The target was holo-[acyl-carrier-protein] synthase from Alphaproteobacteria, the enzyme that attaches a phosphopantetheine arm to acyl carrier protein. The site, addressed by a 71-residue minibinder, spanned helices, loops and part of a strand.

Target sequence: MCATVIGHGIDLVEIAELQRWVDDPRDPLIPRCFVQAELDEIGKGLDRIERLAGRFAAKEAVLKALGTGFGAGVAFTDVIIHRTHGAPPDVRLFGGAKKAAAERGIVGWKLSISHAGGMAMASALALGSDNQVGSSTT

Starting binder: DEERRRAAEAAATQGLYLFKRFVFRQRPTLESLSAFLSQPIFRPVSDEDLEVGLRDVPPEVAEAYRRRRAQ

Folding the sequences together gives this model.
Amino acid sequence: MCATVIGHGIDLVEIAELQRWVDDPRDPLIPRCFVQAELDEIGKGLDRIERLAGRFAAKEAVLKALGTGFGAGVAFTDVIIHRTHGAPPDVRLFGGAKKAAAERGIVGWKLSISHAGGMAMASALALGSDNQVGSSTT
Amino acid sequence: DEERRRAAEAAATQGLYLFKRFVFRQRPTLESLSAFLSQPIFRPVSDEDLEVGLRDVPPEVAEAYRRRRAQ
Repeated sequence: MCATVIGHGIDLVEIAELQRWVDDPRDPLIPRCFVQAELDEIGKGLDRIERLAGRFAAKEAVLKALGTGFGAGVAFTDVIIHRTHGAPPDVRLFGGAKKAAAERGIVGWKLSISHAGGMAMASALALGSDNQVGSSTT
Repeated sequence: DEERRRAAEAAATQGLYLFKRFVFRQRPTLESLSAFLSQPIFRPVSDEDLEVGLRDVPPEVAEAYRRRRAQ
């Protein structure tokens, strides 16, 4: 199976850093980065902060893989991370993220999220179709 | 212009995130803070959001930065 890798992003988030921002009710950053559907999936529990950190790292990894750069105005909420029980994480793109992906010929994603040593890590591969890899359909 | 407004808000959020990360991971001086925040990426960040980021900056550095910015 051949798919073209259009982009790759990786990000690391310190869980303690994120916890500090989450614990301050005056801090606007985290509420601006997640939609309610994501917060509902993350839920409440002892590992909530780890789940938040993993999804935040995944959003960053996807944004890096898109290659739009800082200041391009692509919102964190344009990158929605989902996880079905027993499945790897999945991503849906909206708004500016969706436009950037379409412009680059991105048709799919592979994400991985891991936790160790007080860190959350995420990797994102942006995948193109075989038709883009110099293939001519005649 | 709703699309431009949304893009500006997204850019402001990215700027705030980068600023908070800079402060958390680095202990800025007045010079390093001023240089960091002078980058164009931070232009969309409001005065209110700048104050959020300054909360974790050493108080003397934050005060000096506020004075410089007010000039």

At this site the target offered nonpolar side chains (W21, P28, L29, F56, L63, F70, F76) among acidic ones (E14, E17, D24, D27, E60) and several arginines. The binder met them mainly with helices 1 and 3. All structures here were modelled, and every effect on binding is a prediction rather than a measurement. Each step applied substitutions to the working design, the best so far, which was initially the starting binder.

## Step 1: Q14W+L18R+K20R

On binder helix 1, Q14 hydrogen-bonded to the target's G71 backbone, L18 touched target F70, and K20 lay against target W21 and L29 while pairing with D27. Under these substitutions, predicted affinity hardly moved, and they were set aside. W14 nestled against target E60, L63, F70 and F76, and R18 paired with E60, but binder Y17 lost its hydrogen bond to E60 and binder L16 left target P28. Gains and losses may have cancelled.

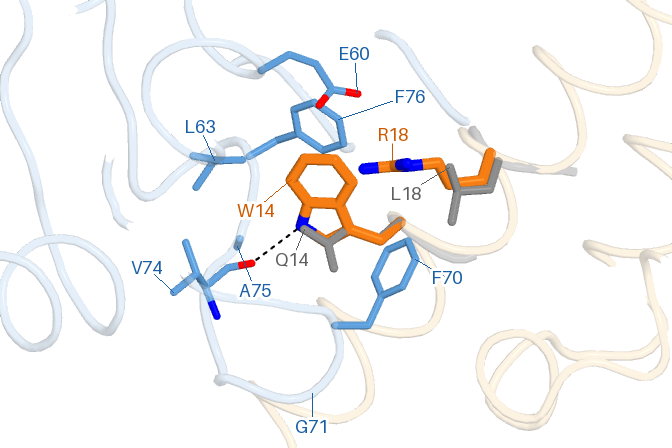
Q14W and L18R near target E60, L63, F70 and F76, with old side chains gray, new ones orange and target residues blue. Throughout, dashed lines are the polar contacts of just the one model drawn; the description keeps to bonds found in a majority of the models.

## Step 2: A7I+R25L

On helix 1, binder A7 grazed target G73, and R25 formed a salt bridge with target E17. The computed reading was a probable large loss in affinity. No reliable binding mode emerged, and the pair was dropped. Leucine cannot replace a salt bridge, though the bulkier isoleucine may also have contributed.

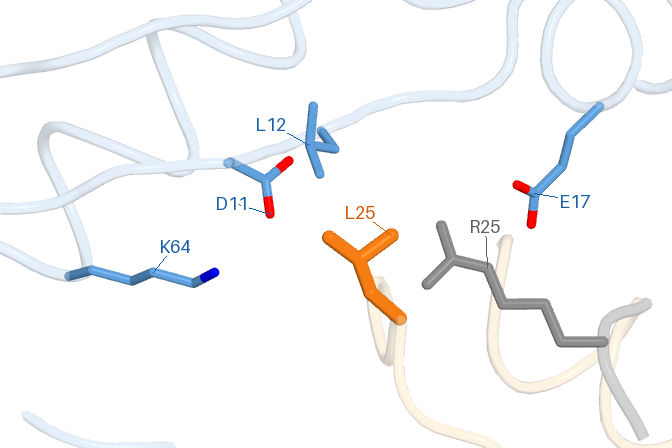
R25L, overlaid on the earlier design's pose, near target D11, E17 and K64.

## Step 3: A7E+K20R+R55E

Binder A7 brushed target G73, K20 paired with target D27, and R55, on helix 3, bridged to target D24 beside R26. The predicted verdict was strongly detrimental. The discarded variant could not be placed with confidence. Reversing the charge that faced D24 was one plausible cause.

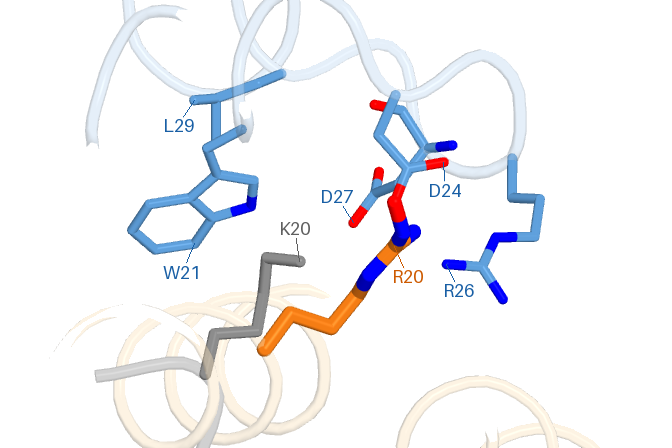
K20R with target W21, D24, R26, D27 and L29.

## Step 4: A11G+Q14R+L16R

Along binder helix 1, A11 skimmed target G73, Q14 bonded to target G71, and L16 rested on target P28. Modelled with the target, the variant seemed a far weaker binder and was rejected. Its placement was uncertain. Glycine may have loosened the helix, or a charged side chain may have suited the proline's nonpolar ring poorly.

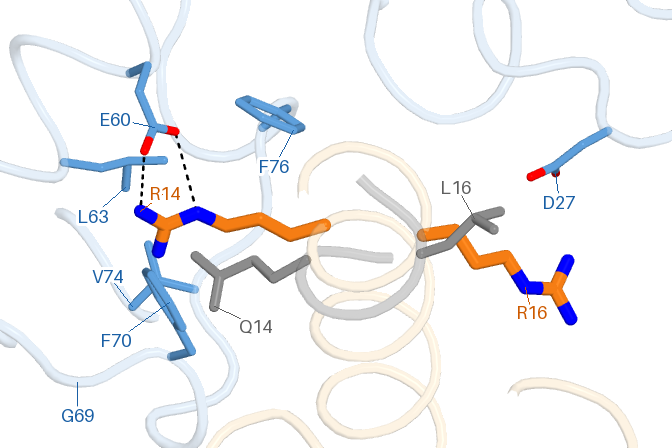
Q14R and L16R with target D27, E60, L63, F70 and F76.

## Step 5: A7E+A8Y+F24D

Binder A7 and A8 made little or no contact, whereas F24, further along helix 1, lay across target E14, E17 and R20. Binding was expected to be much weaker than the working design's. No dependable complex was found, and the set was dropped. Aspartate probably removed a broad packing surface and brought negative charge beside two glutamates.

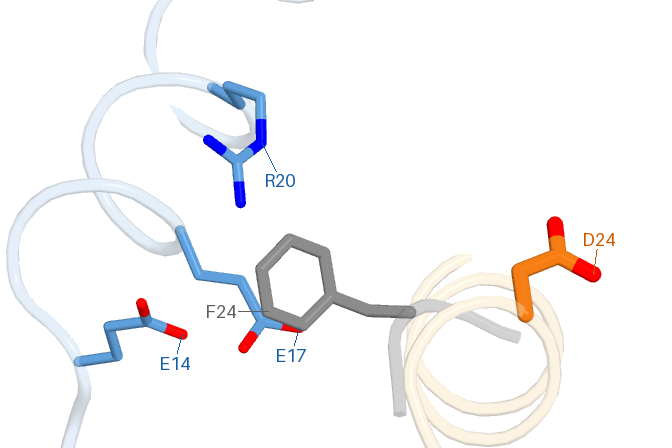
F24D with target E14, E17 and R20.

## Step 6: A7G+F24Y

Binder A7 sat at the edge of target G73, and F24 covered target E14, E17 and R20. Predicted binding was essentially unchanged, so the working design stayed. Tyrosine kept the ring's contacts and added a hydrogen bond to E14, which perhaps only repaid the cost of displacing water.

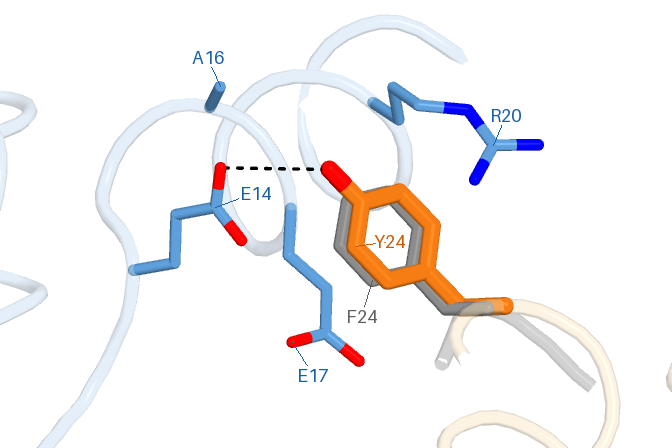
F24Y with target E14, A16, E17 and R20.

## Step 7: T13Q+K20F+R25H

On binder helix 1, T13 leaned on target R32, while K20 and R25 paired with target D27 and E17. Under these substitutions, predicted affinity fell steeply. The variant had no trustworthy pose and was discarded. Removing two positive charges opposite acidic residues was a likely explanation.

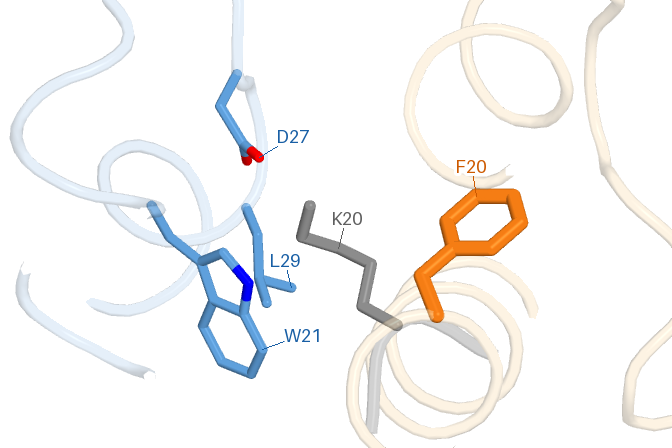
K20F, overlaid on the earlier design's pose, with target W21, D27 and L29.

## Step 8: L16M+K20R

Binder L16 touched target P28, and K20 reached past target W21 and L29 to D27. The models pointed to a large loss in affinity, and neither change was kept. With no settled binding mode, the contacts could not explain why two conservative substitutions cost so much.

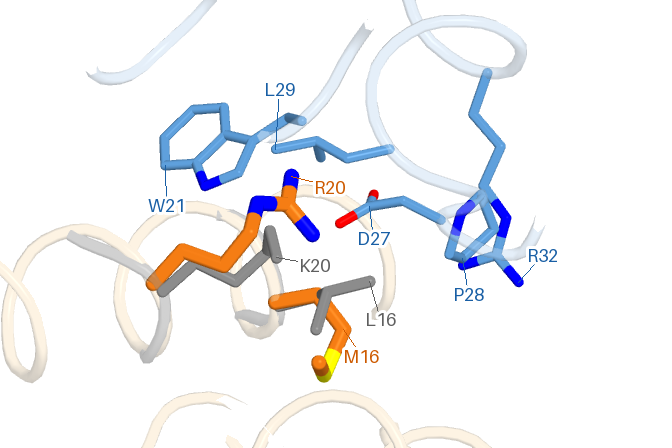
L16M and K20R, overlaid on the earlier design's pose, near target W21, D27, P28 and L29.

## Step 9: E3Y+R21F+R55A

Binder E3 and R55 formed salt bridges with target K99 and D24, and R21, on helix 1, lightly touched target D11, E17 and W21. The computed verdict was severely detrimental. The rejected variant found no convincing position, possibly because two ion pairs and a further charge near acidic residues were removed together.

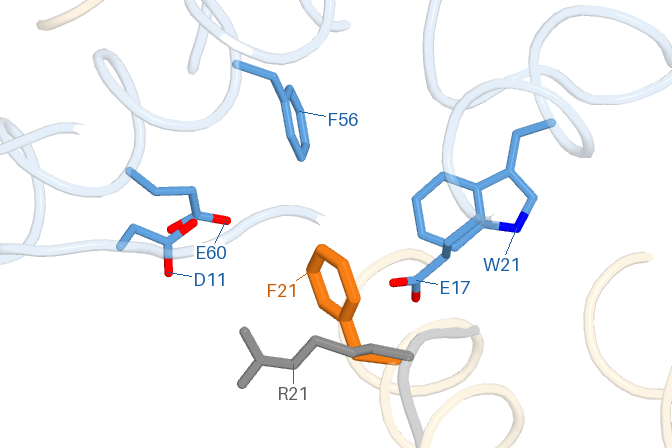
R21F, overlaid on the earlier design's pose, near target D11, E17, W21 and E60.

## Step 10: Q14R+V52I+A64E

Binder Q14 bonded to target G71, V52 on helix 3 touched target P28, and A64 on helix 4 had no lasting contact. In the modelled complex, the variant seemed about as good a binder and was not adopted. R14 lay against target L63, F70 and F76 and paired with E60, while I52 still met P28. Binder Y17 again lost its hydrogen bond to E60, suggesting that one interaction had been traded for another.

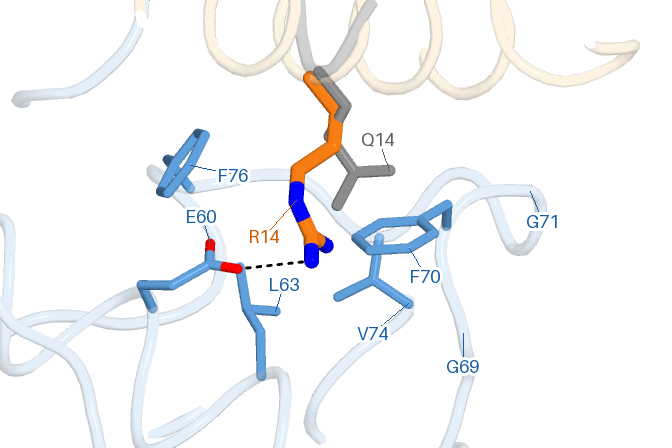
Q14R with target E60, L63, F70, G71 and F76.

## Step 11: Y17T+F24Y+R55V

Binder Y17 sat among target W21, L29, F56 and F76 and bonded to E60. F24 covered target E14, E17 and R20, and R55 paired with target D24. Expected binding was far weaker than the working design's, which was retained. No credible pose remained. Since F24Y had been tolerated in step 6, suspicion fell on the lost ring at 17 or the lost charge at 55.

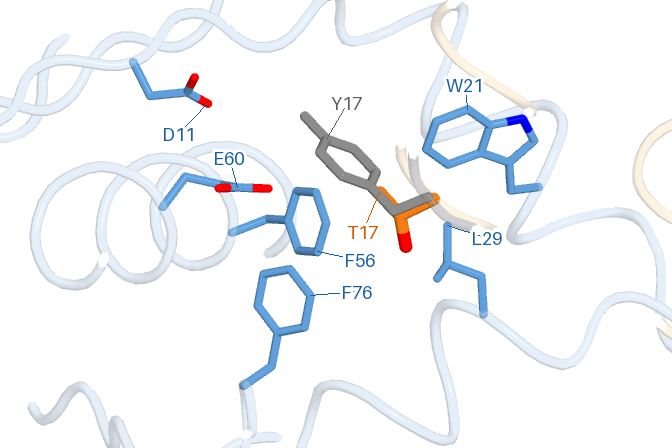
Y17T, overlaid on the earlier design's pose, with target W21, L29, F56, E60 and F76.

## Step 12: A10Q+R25M

Binder A10, on helix 1, fitted against the target loop at G73, V74 and A75, and R25 paired with target E17. Predicted binding was impaired, and the pair was dropped. Q10 touched only A75, M25 made no lasting contact, and binder F24 lost target R20. Both the missing salt bridge and a poorer fit to the loop could have mattered.

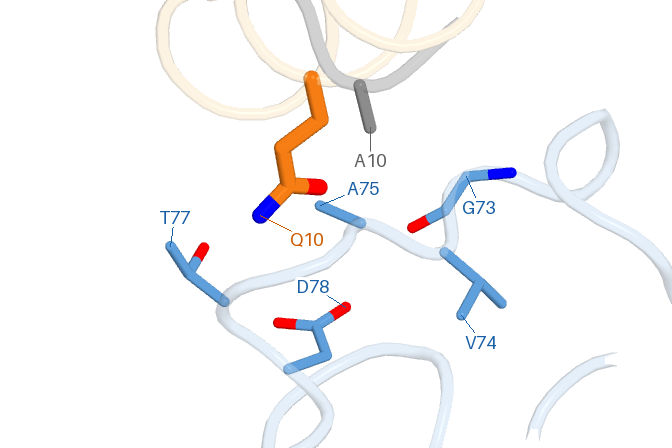
A10Q with target G73, V74 and A75.

## Step 13: A7Q+T13D+F24W

Binder A7 grazed target G73, T13 touched target R32, and F24 rested on target E14, E17 and R20. Under these substitutions, computed affinity moved downward, and none was kept. D13 gained a salt bridge to R32 and W24 a hydrogen bond to E14, but binder Y17 lost its bond to target E60. That bond had also vanished in neutral steps, so the contacts did not fully explain the decline.

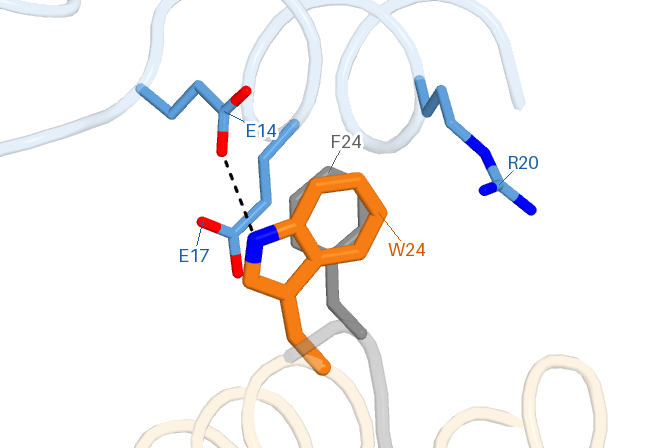
F24W with target E14, E17 and R20.

## Step 14: Q14W+F42M

Binder Q14 hydrogen-bonded to the target's G71 backbone, while F42, in a loop, had no regular target contact. The prediction was a gain in affinity, and this variant became the working design. W14 packed against target L63, F70 and F76 and bonded to the V74 backbone, and binder V52 gained contact with target D27. Unlike in step 1, binder Y17 kept its bond to target E60. The indole probably helped by covering a nonpolar patch while still donating a hydrogen bond, although its effect was not separated from that of F42M.

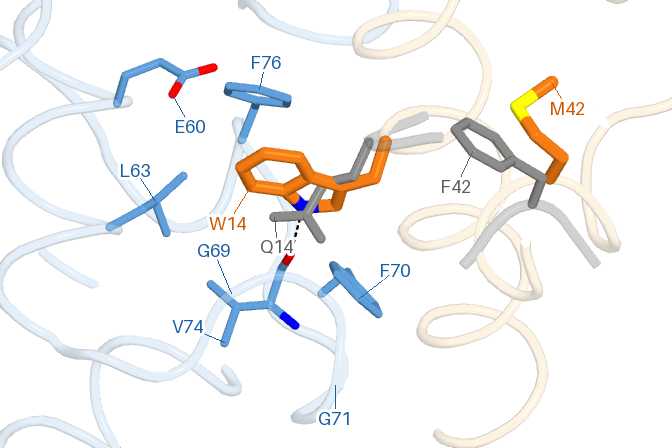
Q14W and F42M, with target L63, F70, V74 and F76.

## Step 15: D1N+S34D+I41L

Binder D1, at the amino terminus, and S34, on helix 2, made no lasting contact, while loop residue I41 leaned on target F70. The predicted verdict was beneficial, and all three substitutions entered the working design. N1 and D34 remained off the interface, and L41 only brushed F70. The contacts did not account for the gain.

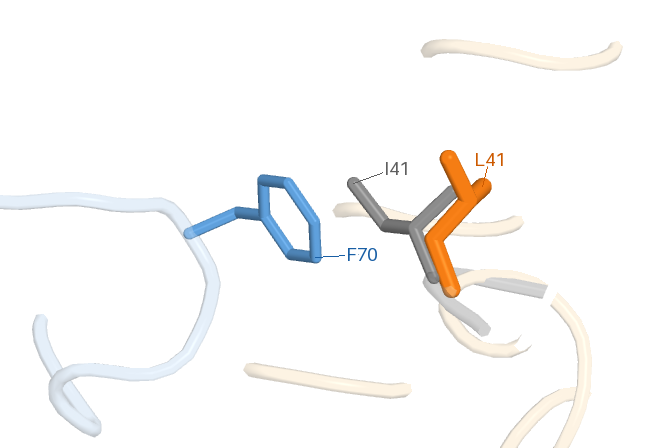
I41L with target F70.

## Step 16: K20R+P58D

Binder K20 now paired with target D27 and touched L29, and P58 lay in a binder loop off the interface. As modelled, the variant seemed a weaker binder and was rejected. Arginine kept the salt bridge and added target W21, but binder L16, F24 and V52 lost contact with target P28, R20 and D27, respectively. The larger side chain or the altered loop may have shifted the binder's seating.

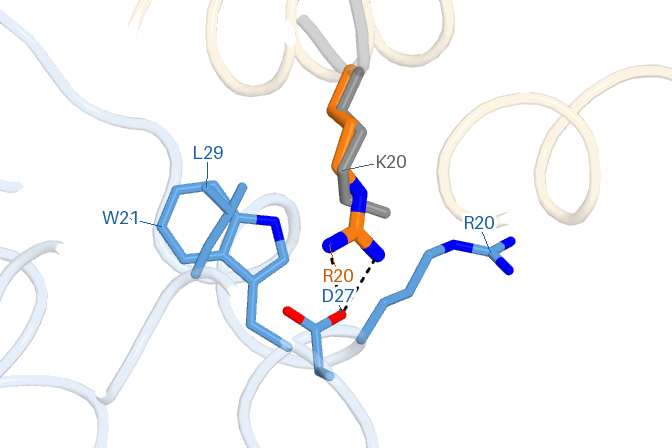
K20R with target R20, W21, D27 and L29.

## Step 17: L18R+K20R

Binder L18 no longer had a steady contact, and K20 met target D27 and L29. Binding was expected to be on par with the working design's, which stayed. Binder R18 paired with target E60, and binder R21 engaged target D11 and the L12 backbone. In exchange, W14 lost target F70, L16 lost target P28, and Y17 lost its bond to E60. New polar contacts seemed to offset these losses.

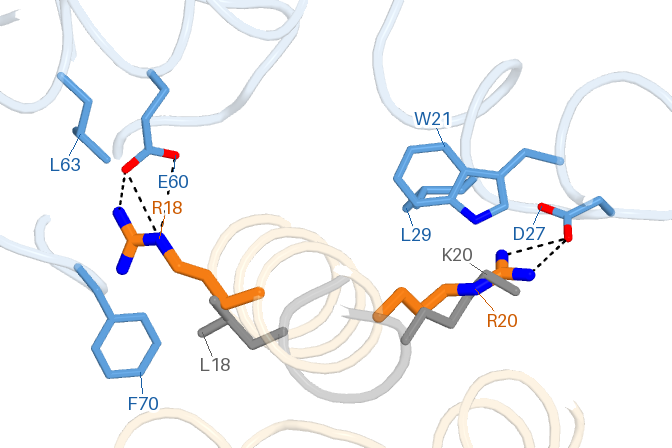
L18R and K20R with target W21, D27, E60 and F70.

## Step 18: W14R+Y17F+R55E

Binder W14 covered target L63, F70 and F76, Y17 bonded to target E60 amid nonpolar neighbours, and R55 paired with target D24. Predicted binding was badly impaired, and the set was discarded. No reliable complex emerged. Losing the indole, removing the hydroxyl and reversing a charge could each have contributed.

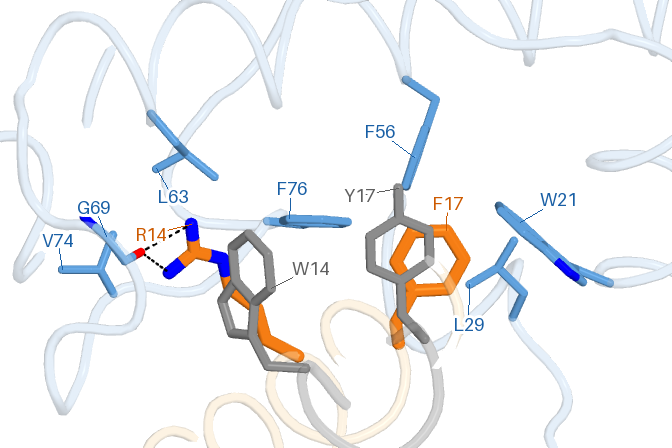
W14R and Y17F with target W21, L29, F56, L63 and F76.

## Step 19: Y17P+K20Y

Binder Y17 contacted target W21, L29, F56, E60 and F76, and K20 paired with target D27. Under these substitutions, predicted affinity dropped sharply, and the working design stood. The variant's position was unresolved. Proline probably disrupted helix 1 as well as removing the ring, and tyrosine could not supply lysine's charge.

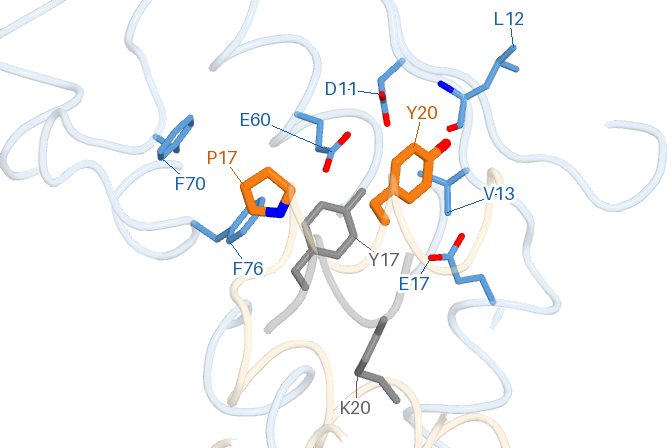
Y17P and K20Y, overlaid on the earlier design's pose, with target E17, E60, F70 and F76.

## The resulting design

The best design came from step 15 and carried D1N+Q14W+S34D+I41L+F42M. It was predicted to bind far better than the starting binder, with a confidently modelled interface.

Final binder: NEERRRAAEAAATWGLYLFKRFVFRQRPTLESLDAFLSQPLMRPVSDEDLEVGLRDVPPEVAEAYRRRRAQ

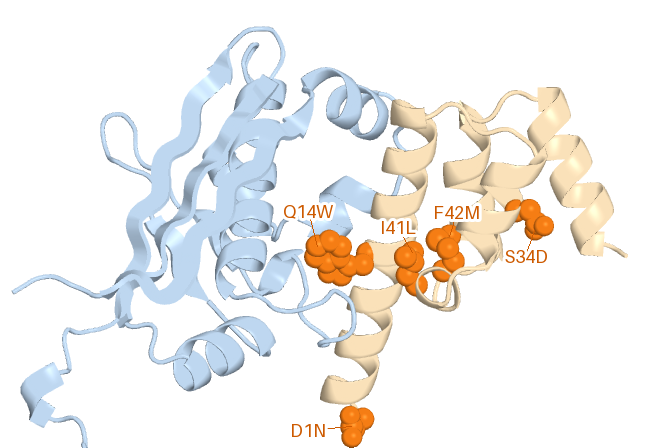
The whole final complex, with the target pale blue, the binder pale orange and side chains that differ from the start as orange spheres.

The predictions favored three aromatic side chains along binder helix 1: tryptophan at 14 against target L63, F70 and F76; tyrosine at 17 among target W21, L29, F56 and F76, bonding to E60; and phenylalanine at 24, where tyrosine was also tolerated. A small residue at binder position 10 and aliphatic ones at 16 and 52, against target P28, completed the packing.

Around this core they favored complementary charges, with binder K20, R25, D49, R55 and D56 pairing with target D27, E17, R32, D24 and R20, respectively. Every variant that replaced binder Y17, R25 or R55 was predicted to bind worse, although each carried other substitutions too. Arginine at binder position 20 at best broke even, and only alongside L18R. The models thus argued against removing the rings, putting proline in helix 1, or stripping or reversing the charges that faced the target's acids. They also gave no reward for new salt bridges to target E60, each of which came with the loss of binder Y17's hydrogen bond.